How do you cover an oily patch of protein without stranding the polar groups around it? That is the problem posed by this site on a heme-binding protein from Coprobacillus cateniformis, where strands and helices present aliphatic and aromatic side chains with charged residues scattered among them. Our starting point is a 94-residue helical minibinder. Every structure and binding outcome here is predicted by computation, and none is measured.

Target sequence: MDYIQSHQLKSVGVRIVYKGLVIFQYLMDGKSEDIWLKRKERTVIESGHSSYYTFLHQDQYSTWIDNDNYTLGGGGFPITENQQVVGAICISGLKHDEDHQLIVEILRKLLKEDHL

Starting binder: LSLKTAIINLIESIIAAIIAIIIAASKGDDGGKIVFSRKKVIRFLEQALKNAEEALKEMEKEDDDSEYMKINKENLKEAIRNLKELLEILKKNQ

Each mutant adds one edit to the best design so far and is compared with that design.

## Mutant 1: Ile7Val

Ile7Val, in the binder's first helix, ranks worse. The isoleucine rests against the target's Tyr26 and Met28, whereas the valine mutant has no reliably predicted binding arrangement. Valine keeps the branching but is a carbon shorter, which suggests that reach matters here.

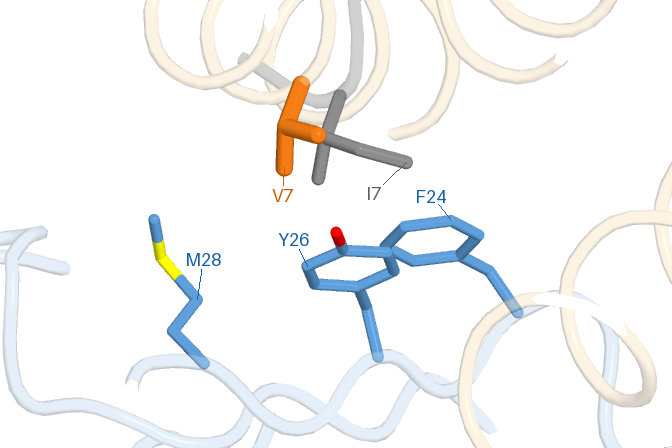
Ile7Val near target Phe24, Tyr26 and Met28, with the old side chain gray, the new one orange and target residues blue. Throughout, dashed lines are the polar contacts of just the one model drawn; the discussion ignores those that don't recur across predictions.

## Mutant 2: Ile8Ser

Next door, Ile8Ser is computed to be unfavorable. Isoleucine lies against target Ser6, Leu9 and Lys10, while serine only grazes Met1. The salt bridge from binder Lys4 to target Asp29 also disappears. A small hydroxyl-bearing side chain is probably a poor substitute for that nonpolar cover.

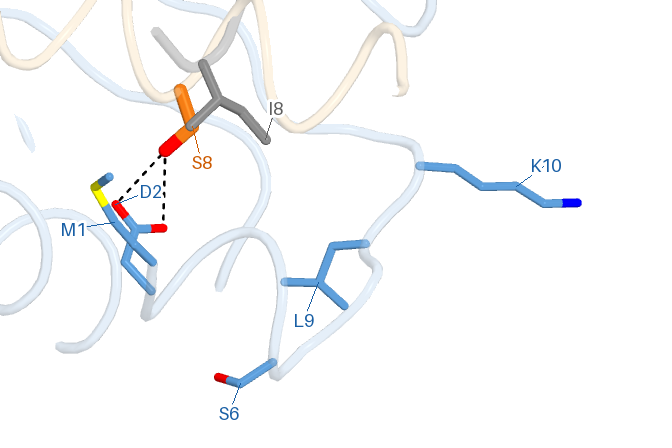
Ile8Ser with target Met1, Asp2, Ser6, Leu9 and Lys10.

## Mutant 3: Ile7Ala

With Ile7Ala, the binder ranks far worse. The prediction no longer places it with any certainty, and a lone methyl group is unlikely to reach target Tyr26 and Met28 as isoleucine does. Alongside valine, this suggests a trend: the more carbon removed, the greater the cost.

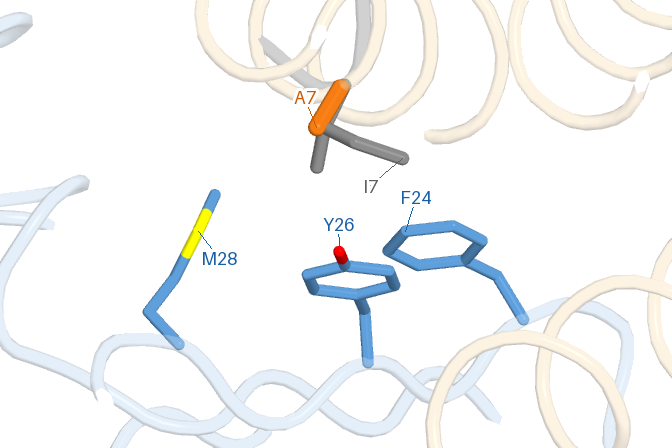
Ile7Ala laid onto the earlier design's pose, beside target Phe24, Tyr26 and Met28.

## Mutant 4: Phe44Asp

Phe44Asp, in the second helix, leaves the ranking about the same. The ring's contact with target Leu116 gives way to a carboxylate near the like-charged target Asp114. Meanwhile, binder Lys40 gains a salt bridge to that same aspartate, perhaps offsetting the repulsion. The edit is not kept.

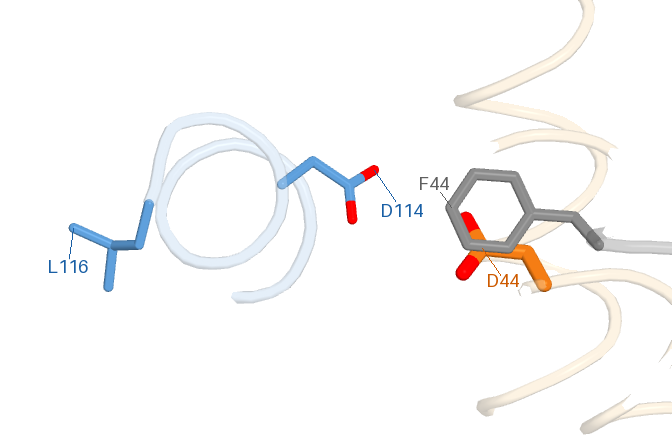
Phe44Asp beside target Asp114 and Leu116.

## Mutant 5: Ile19Trp

The first-helix edit Ile19Trp ranks worse. Isoleucine nestles among target Leu107, Leu110 and Leu111, but tryptophan holds on to only Leu111. Other contacts shuffle, with binder Ile15 gaining target Ile89 and binder Phe44 losing target Leu116. A broad, rigid ring seems to fit these leucines less well than a compact branched chain.

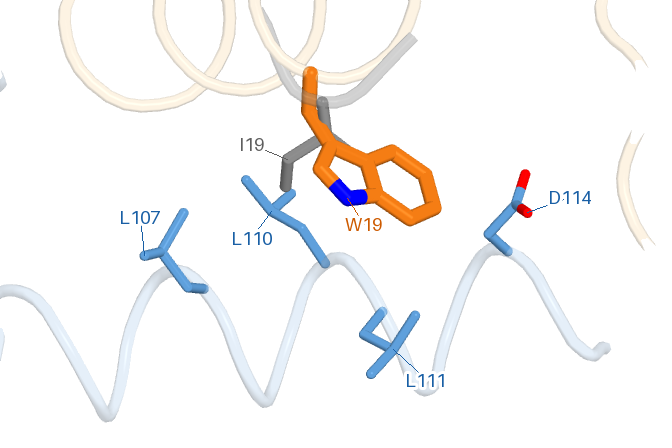
Ile19Trp with target Leu107, Leu110, Leu111 and Asp114.

## Mutant 6: Ala16Tyr

Ala16Tyr is computed to be unfavorable. The alanine, in the first helix, only brushes target Leu110 and Leu116, and with tyrosine there is no dependable model of the complex. Crowding is a plausible cause, since a light contact need not mean there is room for a ring.

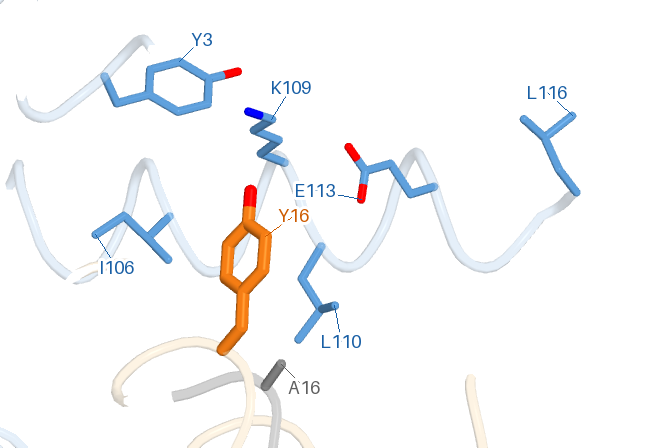
Ala16Tyr near target Tyr3, Ile106, Lys109, Leu110, Glu113 and Leu116.

## Mutant 7: Ile71Lys

In the third helix, Ile71Lys makes little difference to the ranking. Isoleucine skims target Ser32, and lysine skims Asp34. The opposite charges form no salt bridge, probably because this position is peripheral. The starting binder remains the best design so far.

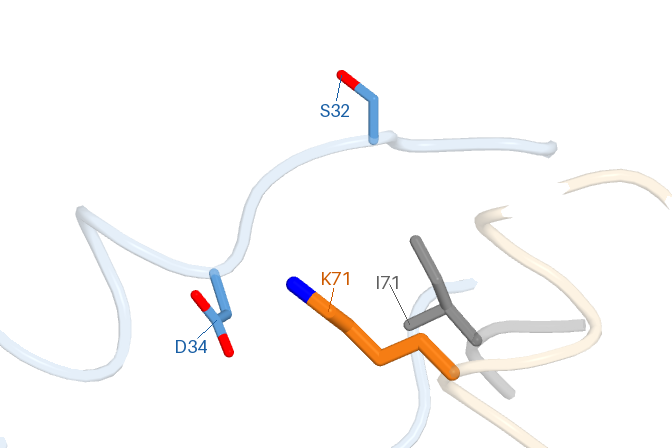
Ile71Lys near target Ser32 and Asp34.

## Mutant 8: Ile22Ala

Ile22Ala ranks better and is carried forward. This first-helix isoleucine presses on target Ile79, whereas alanine sits lightly by Ile79, Thr80 and Glu81. Elsewhere, binder Lys4, Ile15 and Ala16 gain contact with target Met28, Ile89 and Leu110, respectively, while binder Ile19 loses Leu110 and Leu111. Removing bulk may let the helix settle more comfortably along its length.

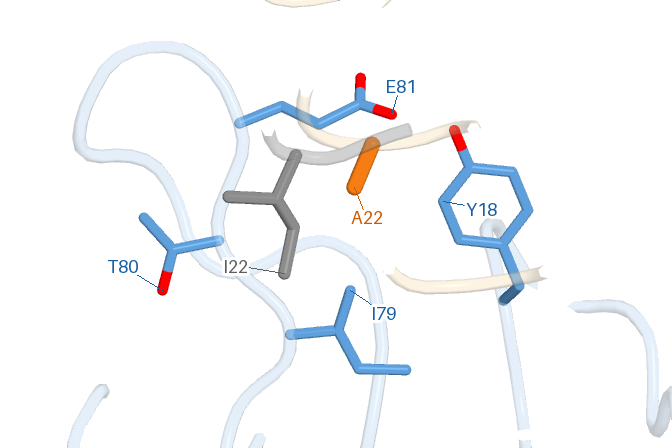
Ile22Ala with target Tyr18, Ile79, Thr80 and Glu81.

## Mutant 9: Leu3Met

Leu3Met, near the binder's N-terminus, ranks about level and is not adopted. Both side chains make only glancing contact with target Tyr26. Farther away, binder Ile19 picks up target Ile89 and Leu110, while binder Glu12 loses a salt bridge to target Lys109, among other shifts that appear to balance out.

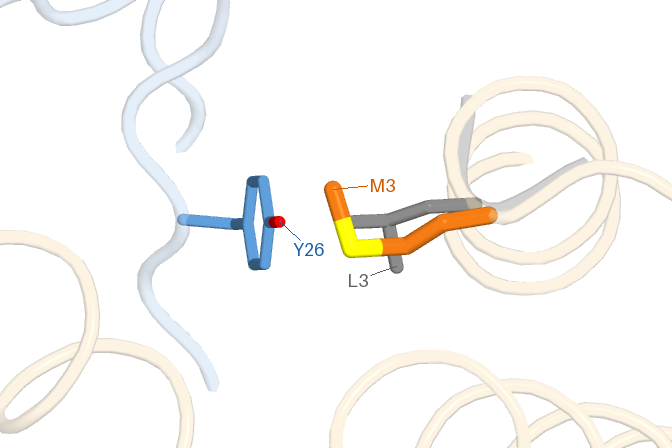
Leu3Met beside target Tyr26.

## Mutant 10: Leu10Arg

Leu10Arg is computed to be strongly unfavorable. The first-helix leucine leans on target Phe24, but arginine finds no consistent partner and the binder shifts position. Binder Ile7 loses target Tyr26, and binder Lys4 loses Met28 and Asp29, although binder Ile11 moves onto Tyr26 and Met28. The likely problem is a long, charged side chain where the aromatic surface needs hydrocarbon.

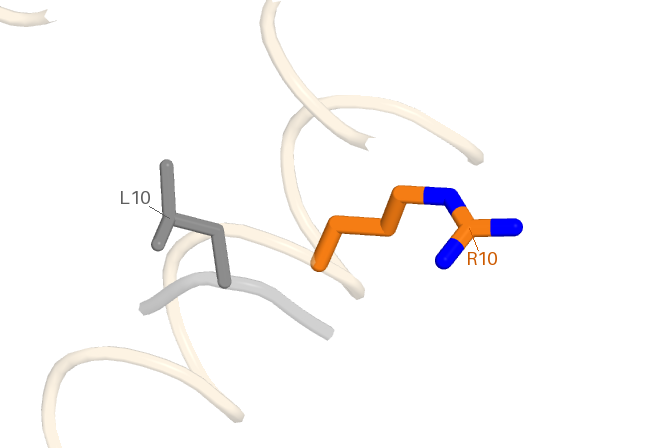
Leu10Arg with the old binder laid onto the new pose, where no target residue is close enough to draw.

## Mutant 11: Lys40Phe

The binder ranks worse with Lys40Phe in its second helix. Lysine hovers by target Asp114, His115 and Leu116, while phenylalanine makes no lasting contact. Losing a positive charge near the aspartate could matter, though such faint contacts do not settle the explanation.

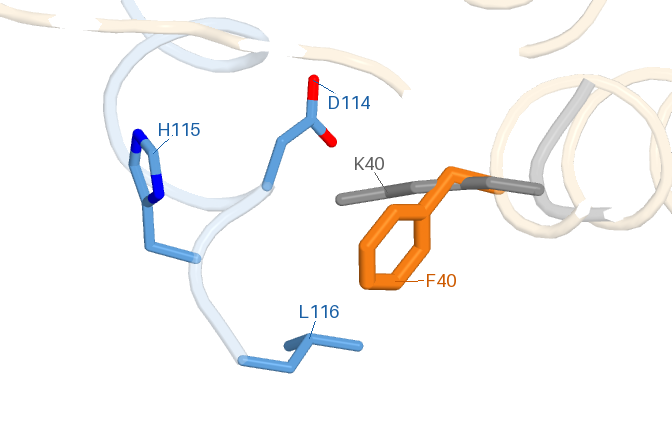
Lys40Phe near target Asp114, His115 and Leu116.

## Mutant 12: Ile11Pro

Ile11Pro ranks far worse. Isoleucine fits against target Leu9, Val14 and Phe24, and the proline mutant cannot be placed reliably. The loss of that fit is one likely cost. Proline also lacks the backbone NH needed for helical hydrogen bonding, so it may distort the first helix.

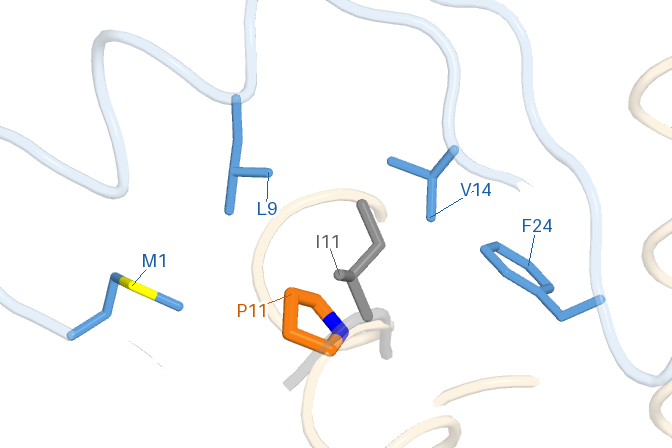
Ile11Pro laid onto the earlier design's pose, with target Met1, Leu9, Val14 and Phe24.

## Mutant 13: Tyr68Gln

Tyr68Gln, in the third helix, is computed to be favorable and joins Ile22Ala in the best design so far. Tyrosine lies over target Gly30, while glutamine rests against Leu27. Binder Ile19 also gains contact with target Ile89. A slimmer, flexible side chain may suit the spot where this target strand runs into a loop.

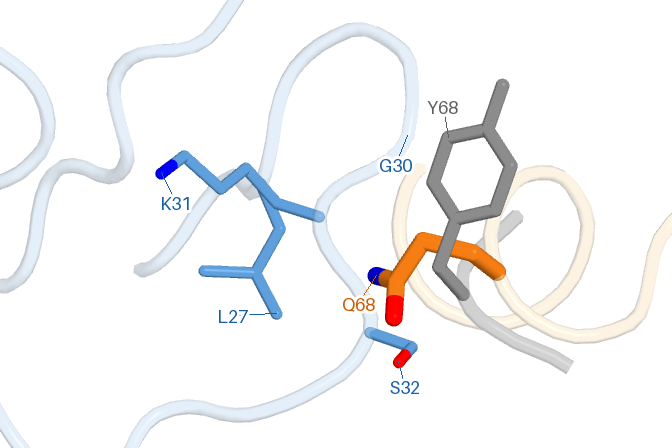
Tyr68Gln with target Leu27, Gly30, Lys31 and Ser32.

## Mutant 14: Ile14Thr

Back in the first helix, Ile14Thr ranks far worse. Isoleucine contacts target Phe24, whereas threonine contacts Ile16. Binder Ile19 loses target Ile89, and binder Asn75 loses its hydrogen bond to the backbone of target Gln25. Threonine is branched too, but it is shorter, and its hydroxyl is probably costly to bury among these nonpolar residues.

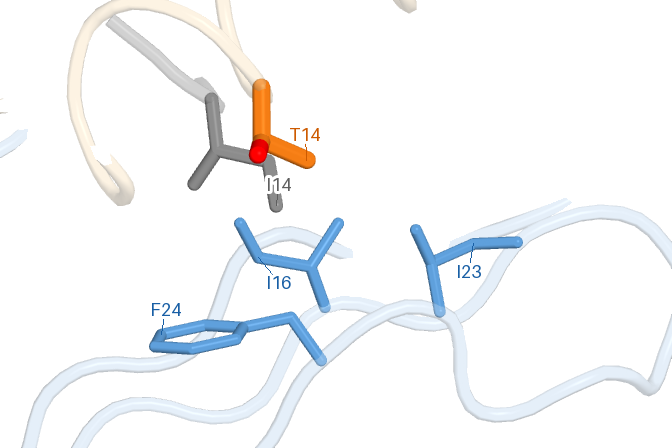
Ile14Thr among target Ile16, Ile23 and Phe24.

## Mutant 15: Ile15Ala

Ile15Ala is computed to be very unfavorable. From the first helix, isoleucine reaches both Ile89 on a target strand and Ile106 on a target helix. Alanine scarcely meets either of them, or nearby target Ile16. The edit probably leaves a hollow in the hydrophobic center of the interface.

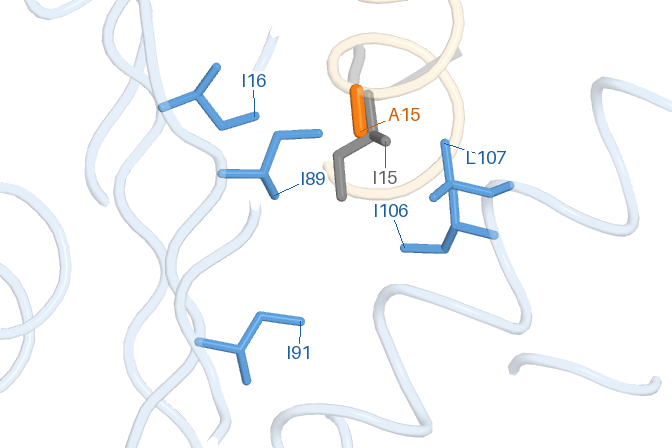
Ile15Ala with target Ile16, Ile89, Ile91, Ile106 and Leu107.

## Mutant 16: Ile23Ala

The ranking hardly moves with Ile23Ala, and the edit is set aside. This first-helix isoleucine only grazes target Leu111, and alanine has no regular partner. The same substitution that is so costly at position 15 seems harmless where there is little contact to lose.

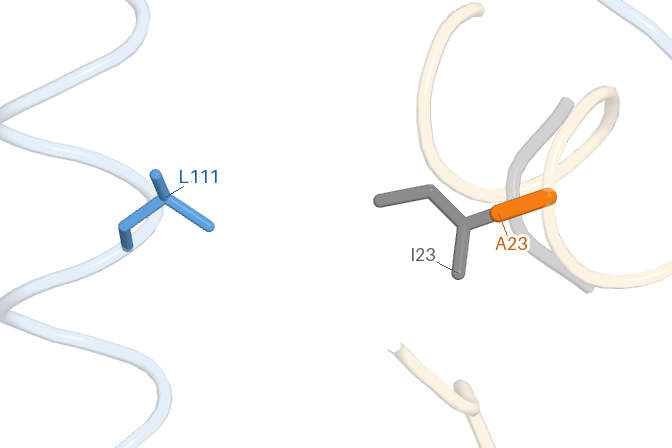
Binder edit Ile23Ala near target Leu111.

## Mutant 17: Ile11Leu

Ile11Leu ranks far worse. In the best design so far, the isoleucine sits against target Val14, and with leucine the prediction finds no convincing arrangement. Leucine has the same atoms and is comfortable in helices, but it branches farther from the backbone. Taken with proline, this suggests that the position depends on isoleucine's particular shape.

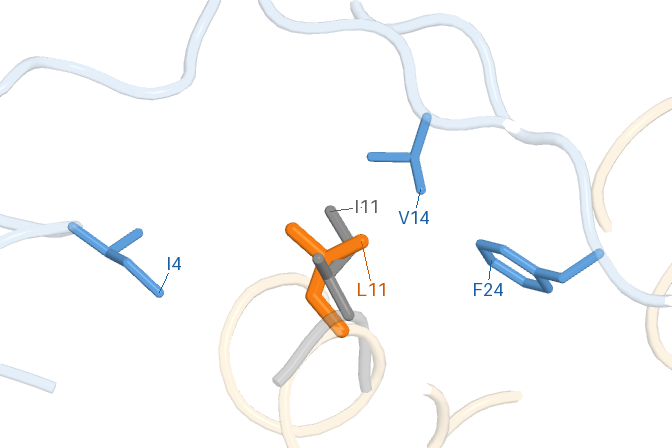
Ile11Leu with target Ile4, Val14 and Phe24.

## Mutant 18: Ile21Leu

Ile21Leu, farther along the first helix, ranks better and is kept. Both side chains rest on target Tyr18, so the local contact alone does not explain the gain. Binder Ile14 adds target Ile16, and binder Asn82 gains both side-chain contact and a hydrogen bond to the backbone at target Ile23, while binder Ile18 loses that residue. Leucine's shape may allow a small, useful adjustment.

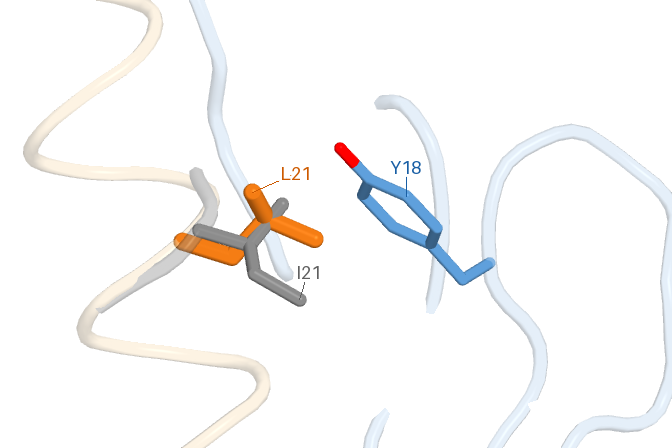
Binder edit Ile21Leu beside target Tyr18.

## The resulting binder

The best design overall combines Ile22Ala, Tyr68Gln and Ile21Leu. It ranks far better than the starting binder, and its interface is predicted with confidence.

Final sequence: LSLKTAIINLIESIIAAIIALAIAASKGDDGGKIVFSRKKVIRFLEQALKNAEEALKEMEKEDDDSEQMKINKENLKEAIRNLKELLEILKKNQ

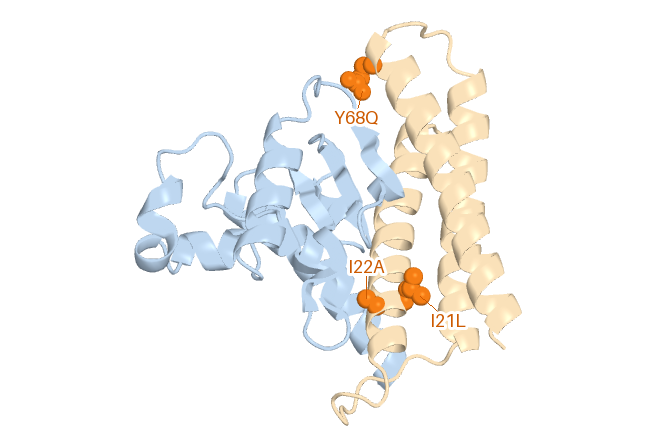
The whole final complex, with the target pale blue, the binder pale orange and side chains that differ from the start as orange spheres.

## What this target wants

The predictions favor a closely fitted hydrophobic face on the binder's first helix. Ile7 covers target Tyr26 and Met28, Leu10 and Ile14 meet Phe24, and Ile11 sits on Val14. Binder Ile15 and Ile19 reach target Ile89 and the helix bearing Ile106, Leu107 and Leu110. At position 8, isoleucine is preferred to serine.

Around that core, the models favor little bulk at binder positions 16 and 22, leucine at 21 against target Tyr18, and glutamine at 68 against target Leu27. Binder Lys40 ends up in a salt bridge with target Asp114. Binder Asn72, Asn75 and Asn82 hydrogen-bond to the target backbone at Leu27, Gln25, Val22 and Ile23, although no mutant tests them directly. Binder positions 3, 23, 44 and 71 tolerate the substitutions tried.

The predictions argue against shortening the core side chains, putting charge or a hydroxyl among them, introducing proline, or placing large rings at binder positions 16, 19 and 40. Even a swap between isomers deserves care, since leucine in place of isoleucine is computed to be favorable at 21 and strongly unfavorable at 11.